Mutating a minibinder against the PA domain of Arabidopsis SBT5.4

The target was the PA domain of the Arabidopsis thaliana subtilisin-like protease SBT5.4: ANGNVTDALLCKKGSLDPKKVKGKILVCLRGDNARVDKGMQAAAAGAAGMVLCNDKASGNEIISDAHVLPASQIDYKDGETLFSYL

The starting design was a 91-residue minibinder: SSAVVMSREQLLDFAGRLFGSKKEVEKELKKIRKAYKKLKAKAKKSGEKKSNQEIINAALKEFGLPPVGSPVVSLAQVVIVFILAQLAAPR

Predicted complex (target, then binder):
Amino acid sequence: ANGNVTDALLCKKGSLDPKKVKGKILVCLRGDNARVDKGMQAAAAGAAGMVLCNDKASGNEIISDAHVLPASQIDYKDGETLFSYL
Amino acid sequence: SSAVVMSREQLLDFAGRLFGSKKEVEKELKKIRKAYKKLKAKAKKSGEKKSNQEIINAALKEFGLPPVGSPVVSLAQVVIVFILAQLAAPR
């Protein structure tokens, strides 16, 4: 069930390779570290923006955060659609 | 298990799949970009200090779209995050 959730998917400190992330839109899964921390890690790695995807537990709960980079949050179902596409 | 990233092209392709036409998504983005540029020039001329996000949200409002970071967020806003990223980049 949770075998594919990694520190990089959660956008945790130390998990993001700047060479891969720089200039790209980073996709982060909600969970563990704070939402605003994920944005800070994305910016530090050079992301141009972040899409924050809810996990199943958070469902359709969307919270407006003051992120340090351009960001948008999407609900669990939309996140599943995005991950299936990728 | 590396980071999950999207290029500009992947984002536009995905948005096109969701809304039925990549061309229509690109057309709408062009309109929003035009509105953003007009509003940015207006803010500069008036001396009013507005963040890029405030100006983008004003442009979105002209098209009846919710602001970035709205509690009611749809996949359409994934495309808007892309626009913000491109417009916010320093020169």

The site ran from a target strand carrying Ile25 and Val27, past a helix bearing Leu82 and Tyr85, to the surface around Val51 and Pro70 to Ile74. The binder initially paired its own strand with that strand, laid its first helix against Tyr85, and covered the remaining surface with its fourth helix. All structures and binding outcomes here came from a prediction model, not from measurement.

Round 1 tried M6L/G69S/V73E. Binder Met6 paired with target Ile25, Gly69 hydrogen-bonded to target Ser64, and Val73 touched target Ile62. Predicted binding was about the same, so the starting design remained the current lead. Leu6 preserved the pairing, Glu73 lost contact, and the pose shifted. New loop bonds to target Asp65 and Leu69 may have offset the losses.

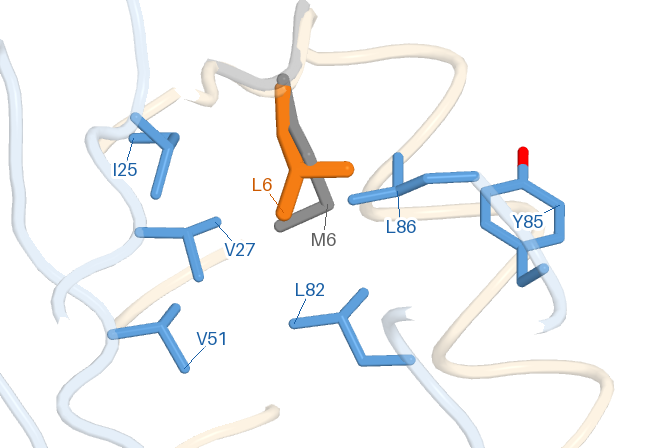
M6L near target Ile25, Val27 and Leu82, with the old side chain gray, the new one orange and target residues blue. Each close-up shows one of several predicted models, with close polar atoms joined by dashes; the text counts only contacts that most of the models share.

Round 2 made A3W/L75K. The backbone of binder Ala3 had bonded to target Lys20, while Leu75 lay against target Ile74 and Asp78. This variant was predicted to bind worse. The pose moved, and although Trp3 spread over target Ala8, Ser15 and Leu16, Lys75 only grazed Asp78. Losing leucine's nonpolar packing probably outweighed the gain.

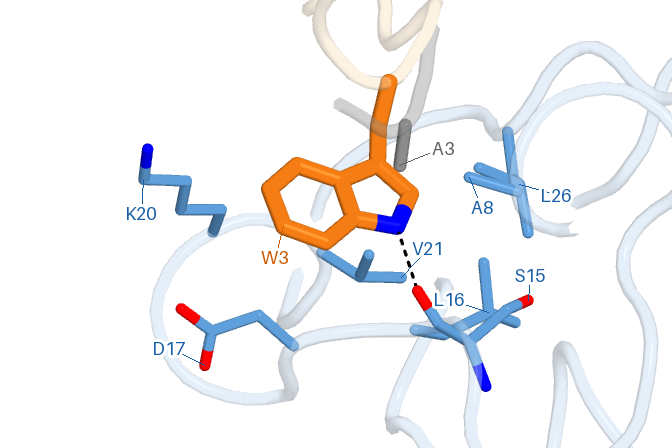
A3W beside target Ala8, Ser15, Leu16 and Lys20.

In round 3, A88L replaced a fourth-helix alanine that brushed target Pro70. The design was predicted to bind slightly better and became the current lead. Leu88 made no lasting contact, so any benefit was presumably indirect; binder Val78 and Phe82 now reached target Ser72.

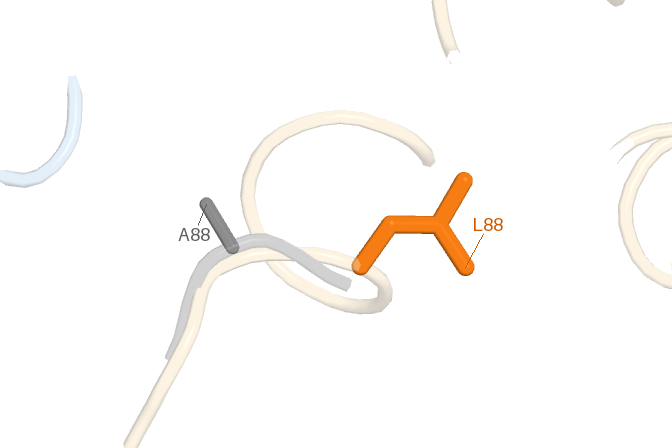
A88L, with the old binder laid onto the new pose.

Round 4 introduced V79M/F82M in the same helix. Val79 had no regular partner, whereas Phe82 covered target Ile25, Gly49 to Val51, and Pro70 to Ser72. The pair was predicted to bind far better and was carried forward. Met82 kept those contacts except Pro70, which binder Ala85 picked up, and Met79 just reached target Val51. A flexible methionine may fit this patch better than a rigid ring, though neither mutation was tested alone.

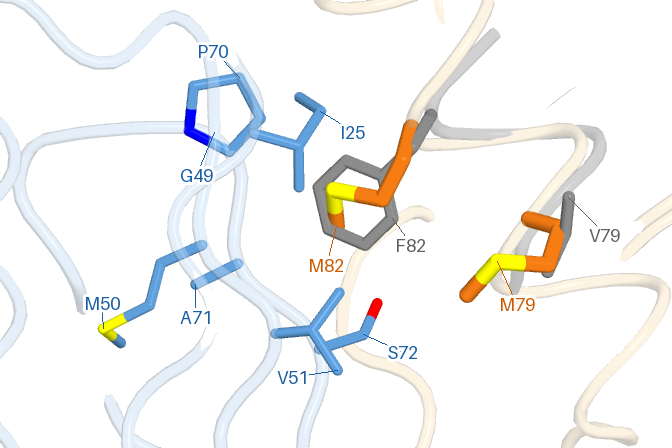
F82M and V79M with target Ile25, Val51, Ala71 and Ser72.

Round 5 brought S1E/Q10F, at residues whose backbones bonded to target Lys20 and Tyr85, respectively. Predicted binding worsened. Glu1 touched target Thr6 and Phe10 settled against target Leu82, Tyr85 and Leu86, but binder positions 10 and 13 lost their hydrogen bonds to Tyr85. Extra hydrophobic contact apparently did not replace that polar arrangement.

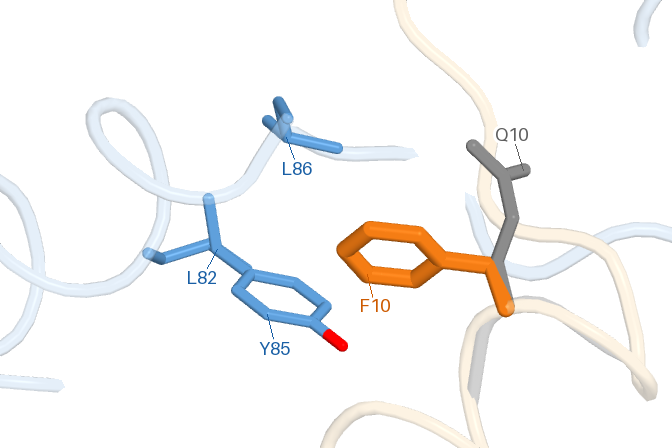
Q10F with target Leu82, Tyr85 and Leu86.

Round 6 changed the loop before the fourth helix with V68M/G69N. Val68 had rested on target Pro70, and Gly69 had skimmed target Ser64, Ala71 and Ser72. The result was predicted to bind better and became the current lead. Met68 added packing against Ala71 and a backbone hydrogen bond to Ser72, while Asn69 lay against Ser64 and bonded to it through its backbone. Together they probably seated the loop more firmly.

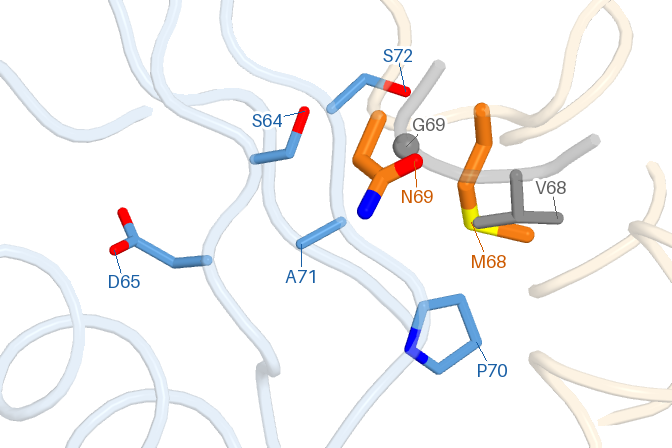
G69N and V68M with target Ser64, Pro70, Ala71 and Ser72.

Round 7 tested F14M/R17K/P71F. In the first helix, Phe14 contacted target Thr81, Leu82 and Tyr85, and Arg17 leaned on that tyrosine; in the loop, Pro71 touched target Ile62. The variant was predicted to bind worse. Met14 and Phe71 retained their partners, but Lys17 hardly reached Tyr85. Poorer cover of the tyrosine ring, without the flat phenyl and guanidinium groups, was a plausible cause.

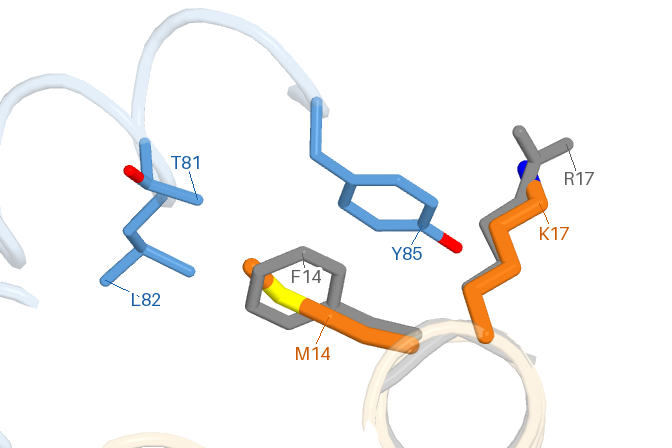
F14M and R17K with target Thr81, Leu82 and Tyr85.

Round 8, F14L/M79W, changed that phenylalanine again, along with the methionine grazing target Val51. Here predicted binding was far worse. Leu14 held only target Tyr85, and Trp79 now contacted target Leu82. The smaller leucine may have left a gap, or the bulky tryptophan may have crowded its neighbors.

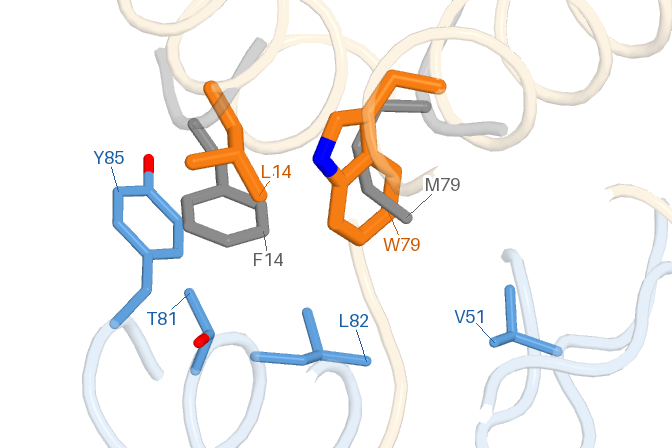
F14L and M79W with target Val51, Thr81, Leu82 and Tyr85.

Round 9 combined M6L/L75D/V78D. Met6 sat in the paired strand, while Leu75 and Val78 together covered target Ser72, Ile74, Asp78 and Thr81. This design was predicted to bind far worse. Leu6 kept the strand contacts, but neither aspartate engaged the target and the pose shifted. Carboxylates are costly to bury, and these probably suited neither nonpolar Ile74 nor acidic Asp78.

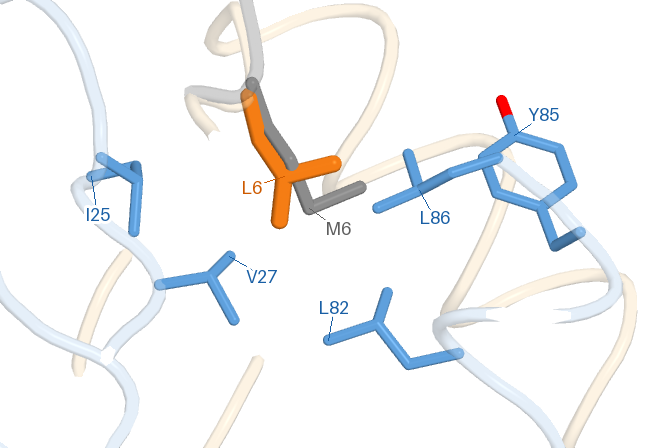
M6L with target Ile25, Val27, Leu82 and Leu86.

In round 10 came V4M/A58E/I83L. Binder Val4 paired with target Val27 and touched target Leu9 and Phe83; the other two residues lay off the interface. Predicted binding hardly changed, and the current lead stayed. Met4 traded Leu9 for target Leu86 but kept the backbone pairing, which likely mattered more.

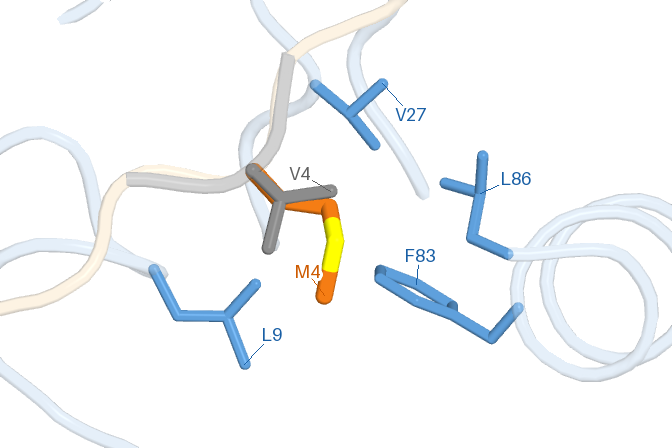
V4M with target Leu9, Val27, Phe83 and Leu86.

Round 11 made N52S alone, at a third-helix residue marginally touching target Pro70. It was predicted to bind about as well and was not kept. Ser52 was equally peripheral, which probably explained the indifference.

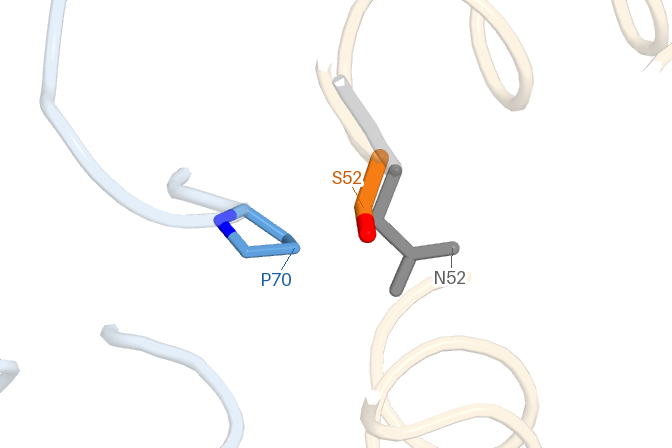
N52S beside target Pro70.

Round 12 used V4A, trimming the side chain that met target Leu9, Val27 and Phe83. The prediction was essentially level with the current lead, which stood. Ala4 packed only against Phe83 yet still paired with Val27, again suggesting that the backbone did the work here.

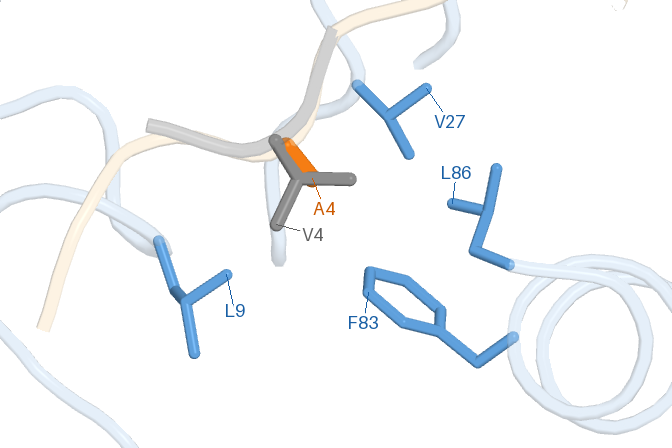
V4A with target Leu9, Val27 and Phe83.

Round 13 tried I56M/P71V/M82Y. Ile56 had brushed target Pro70, Pro71 touched target Ile62, and Met82 filled the patch around target Ile25 and Val51. The variant was predicted to bind far worse. Val71 kept Ile62 and added target Gln73, but Met56 and Tyr82 had no persistent contacts in the altered pose. Most likely the patch could not accommodate a rigid ring with a polar hydroxyl, although the other mutations may have contributed.

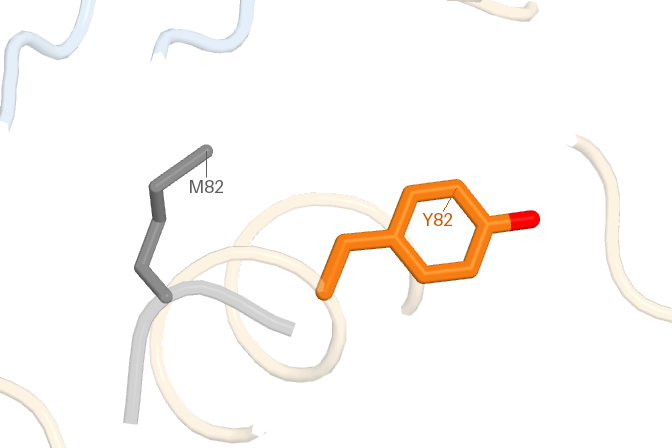
M82Y, with the old binder laid onto the new pose.

Round 14 introduced M6I/M68F. Met6 had packed against target Val27, Leu82 and Leu86, and Met68 against target Pro70 and Ala71. Binding was predicted to be worse. Ile6 retained its partners, whereas Phe68 lost Ala71 and the hydrogen bond to target Ser72, making the loop mutation the likelier cause.

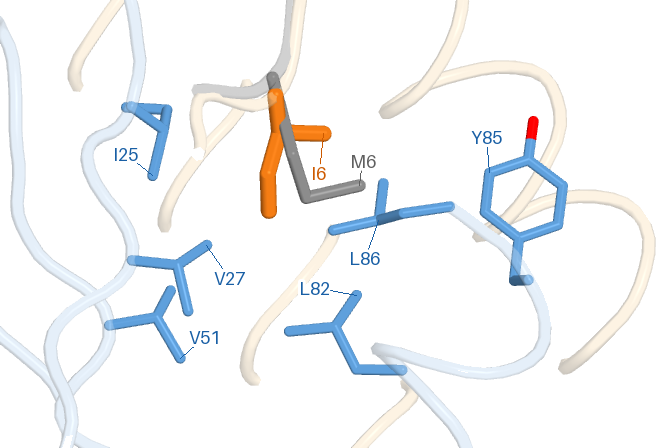
M6I with target Ile25, Val27, Leu82 and Leu86.

Round 15, M6L/R17I, changed the same strand methionine and the arginine lying on target Tyr85. Predicted binding stayed much the same, and neither mutation was adopted. Both new residues kept the old contacts, suggesting that position 17 supplied packing more than charge.

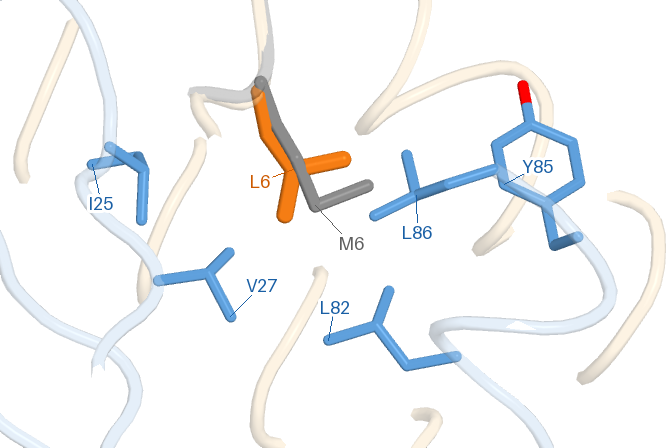
M6L with target Ile25, Val27, Tyr85 and Leu86.

Round 16 tested Q10L/M68S, at the glutamine bonded to target Tyr85 and the methionine over target Pro70 and Ala71. The pair was predicted to bind worse. Leu10 exchanged its hydrogen bond for packing, as Phe10 had, while Ser68 kept the bond to target Ser72 but lost the packing. Either loss could have been responsible.

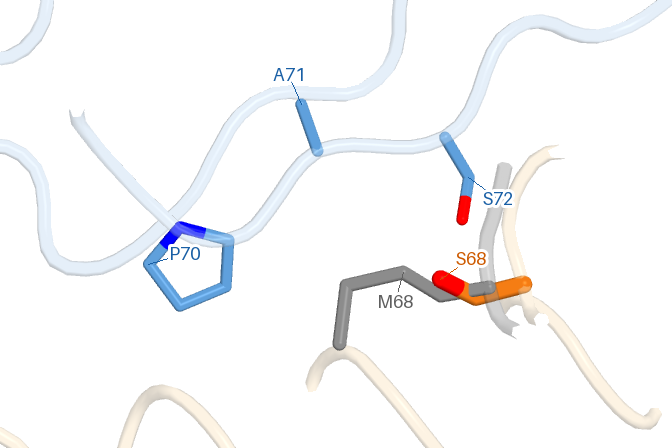
M68S with target Pro70, Ala71 and Ser72.

Round 17 made S2E/S7D, where Ser2 grazed target Ala8 and Ser7 touched target Lys24. No real change in binding was predicted, so the current lead remained. Asp7 stayed against Lys24 and Glu2 formed a salt bridge with target Lys20, perhaps too exposed to water to add much.

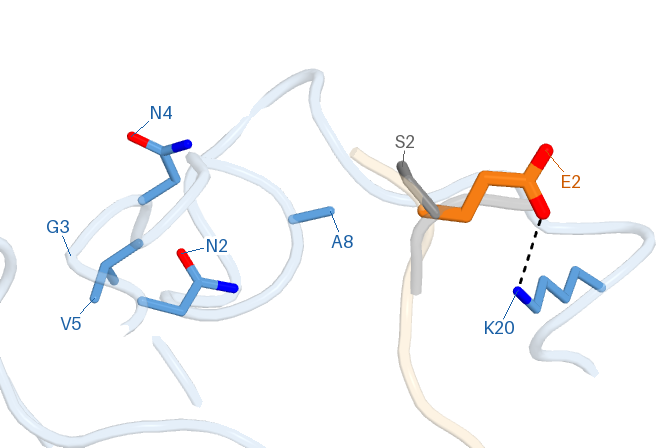
S2E with target Ala8 and Lys20.

Round 18 combined S2N/N52S/L88A. Ser2 and Asn52 lightly touched target Ala8 and Pro70, respectively, and Leu88 had no regular partner. This design was predicted to bind slightly better and became the current lead. All three positions stayed peripheral, and the contacts did not explain the gain. N52S alone had been neutral, and L88A undid round 3.

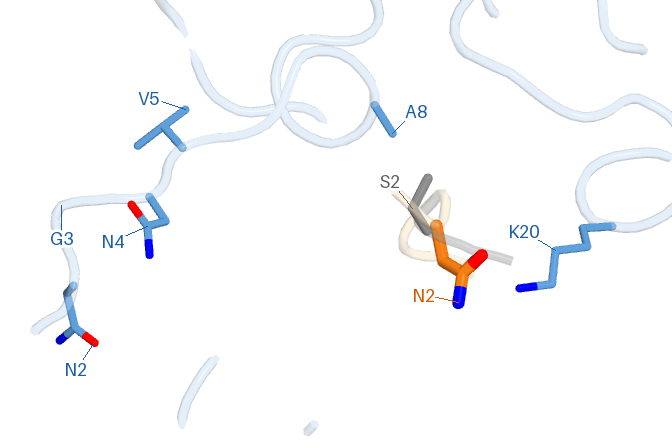
S2N with target Ala8 and Lys20.

That design was the best overall, carried S2N/N52S/V68M/G69N/V79M/F82M, and was predicted to bind far better than the start: SNAVVMSREQLLDFAGRLFGSKKEVEKELKKIRKAYKKLKAKAKKSGEKKSSQEIINAALKEFGLPPMNSPVVSLAQVMIVMILAQLAAPR

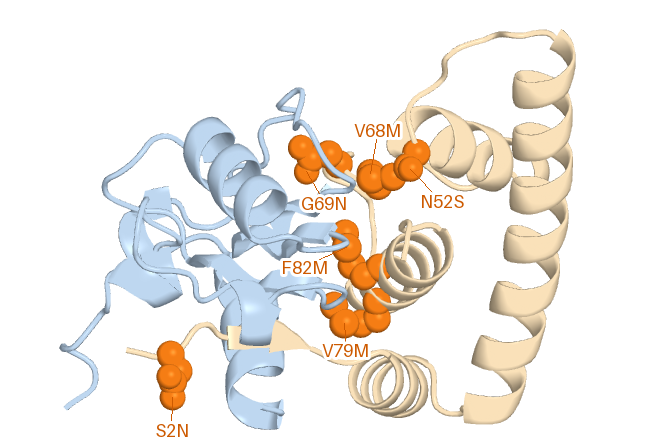
The final complex, with the target pale blue, the binder pale orange and side chains that differ from the start as orange spheres.

The predictions favored a binder whose strand paired with target Ile25 and Val27 through positions 6 and 4, with methionine or leucine at 6 and some freedom of nonpolar size at 4. Around target Tyr85 they favored binder Gln10, aromatic Phe14, and a residue at 17 able to pack, such as arginine or isoleucine. In the fourth helix they favored nonpolar Leu75 and Val78 over target Ile74, and Met82 on the target's Ile25 and Val51 patch, which together with binder Met79 gave the largest gain. In the loop, Met68 with Asn69 suited target Ser64 and Pro70 to Ser72.

Designs were predicted to bind worse when they carried charges at binder positions 75 or 78, bulky rings at 68, 79 or 82, serine at 68, hydrophobic residues at 10, or no ring at 14, though each of these lessons came from combined mutations. Changes at the rim, even a new salt bridge, offered little predicted gain.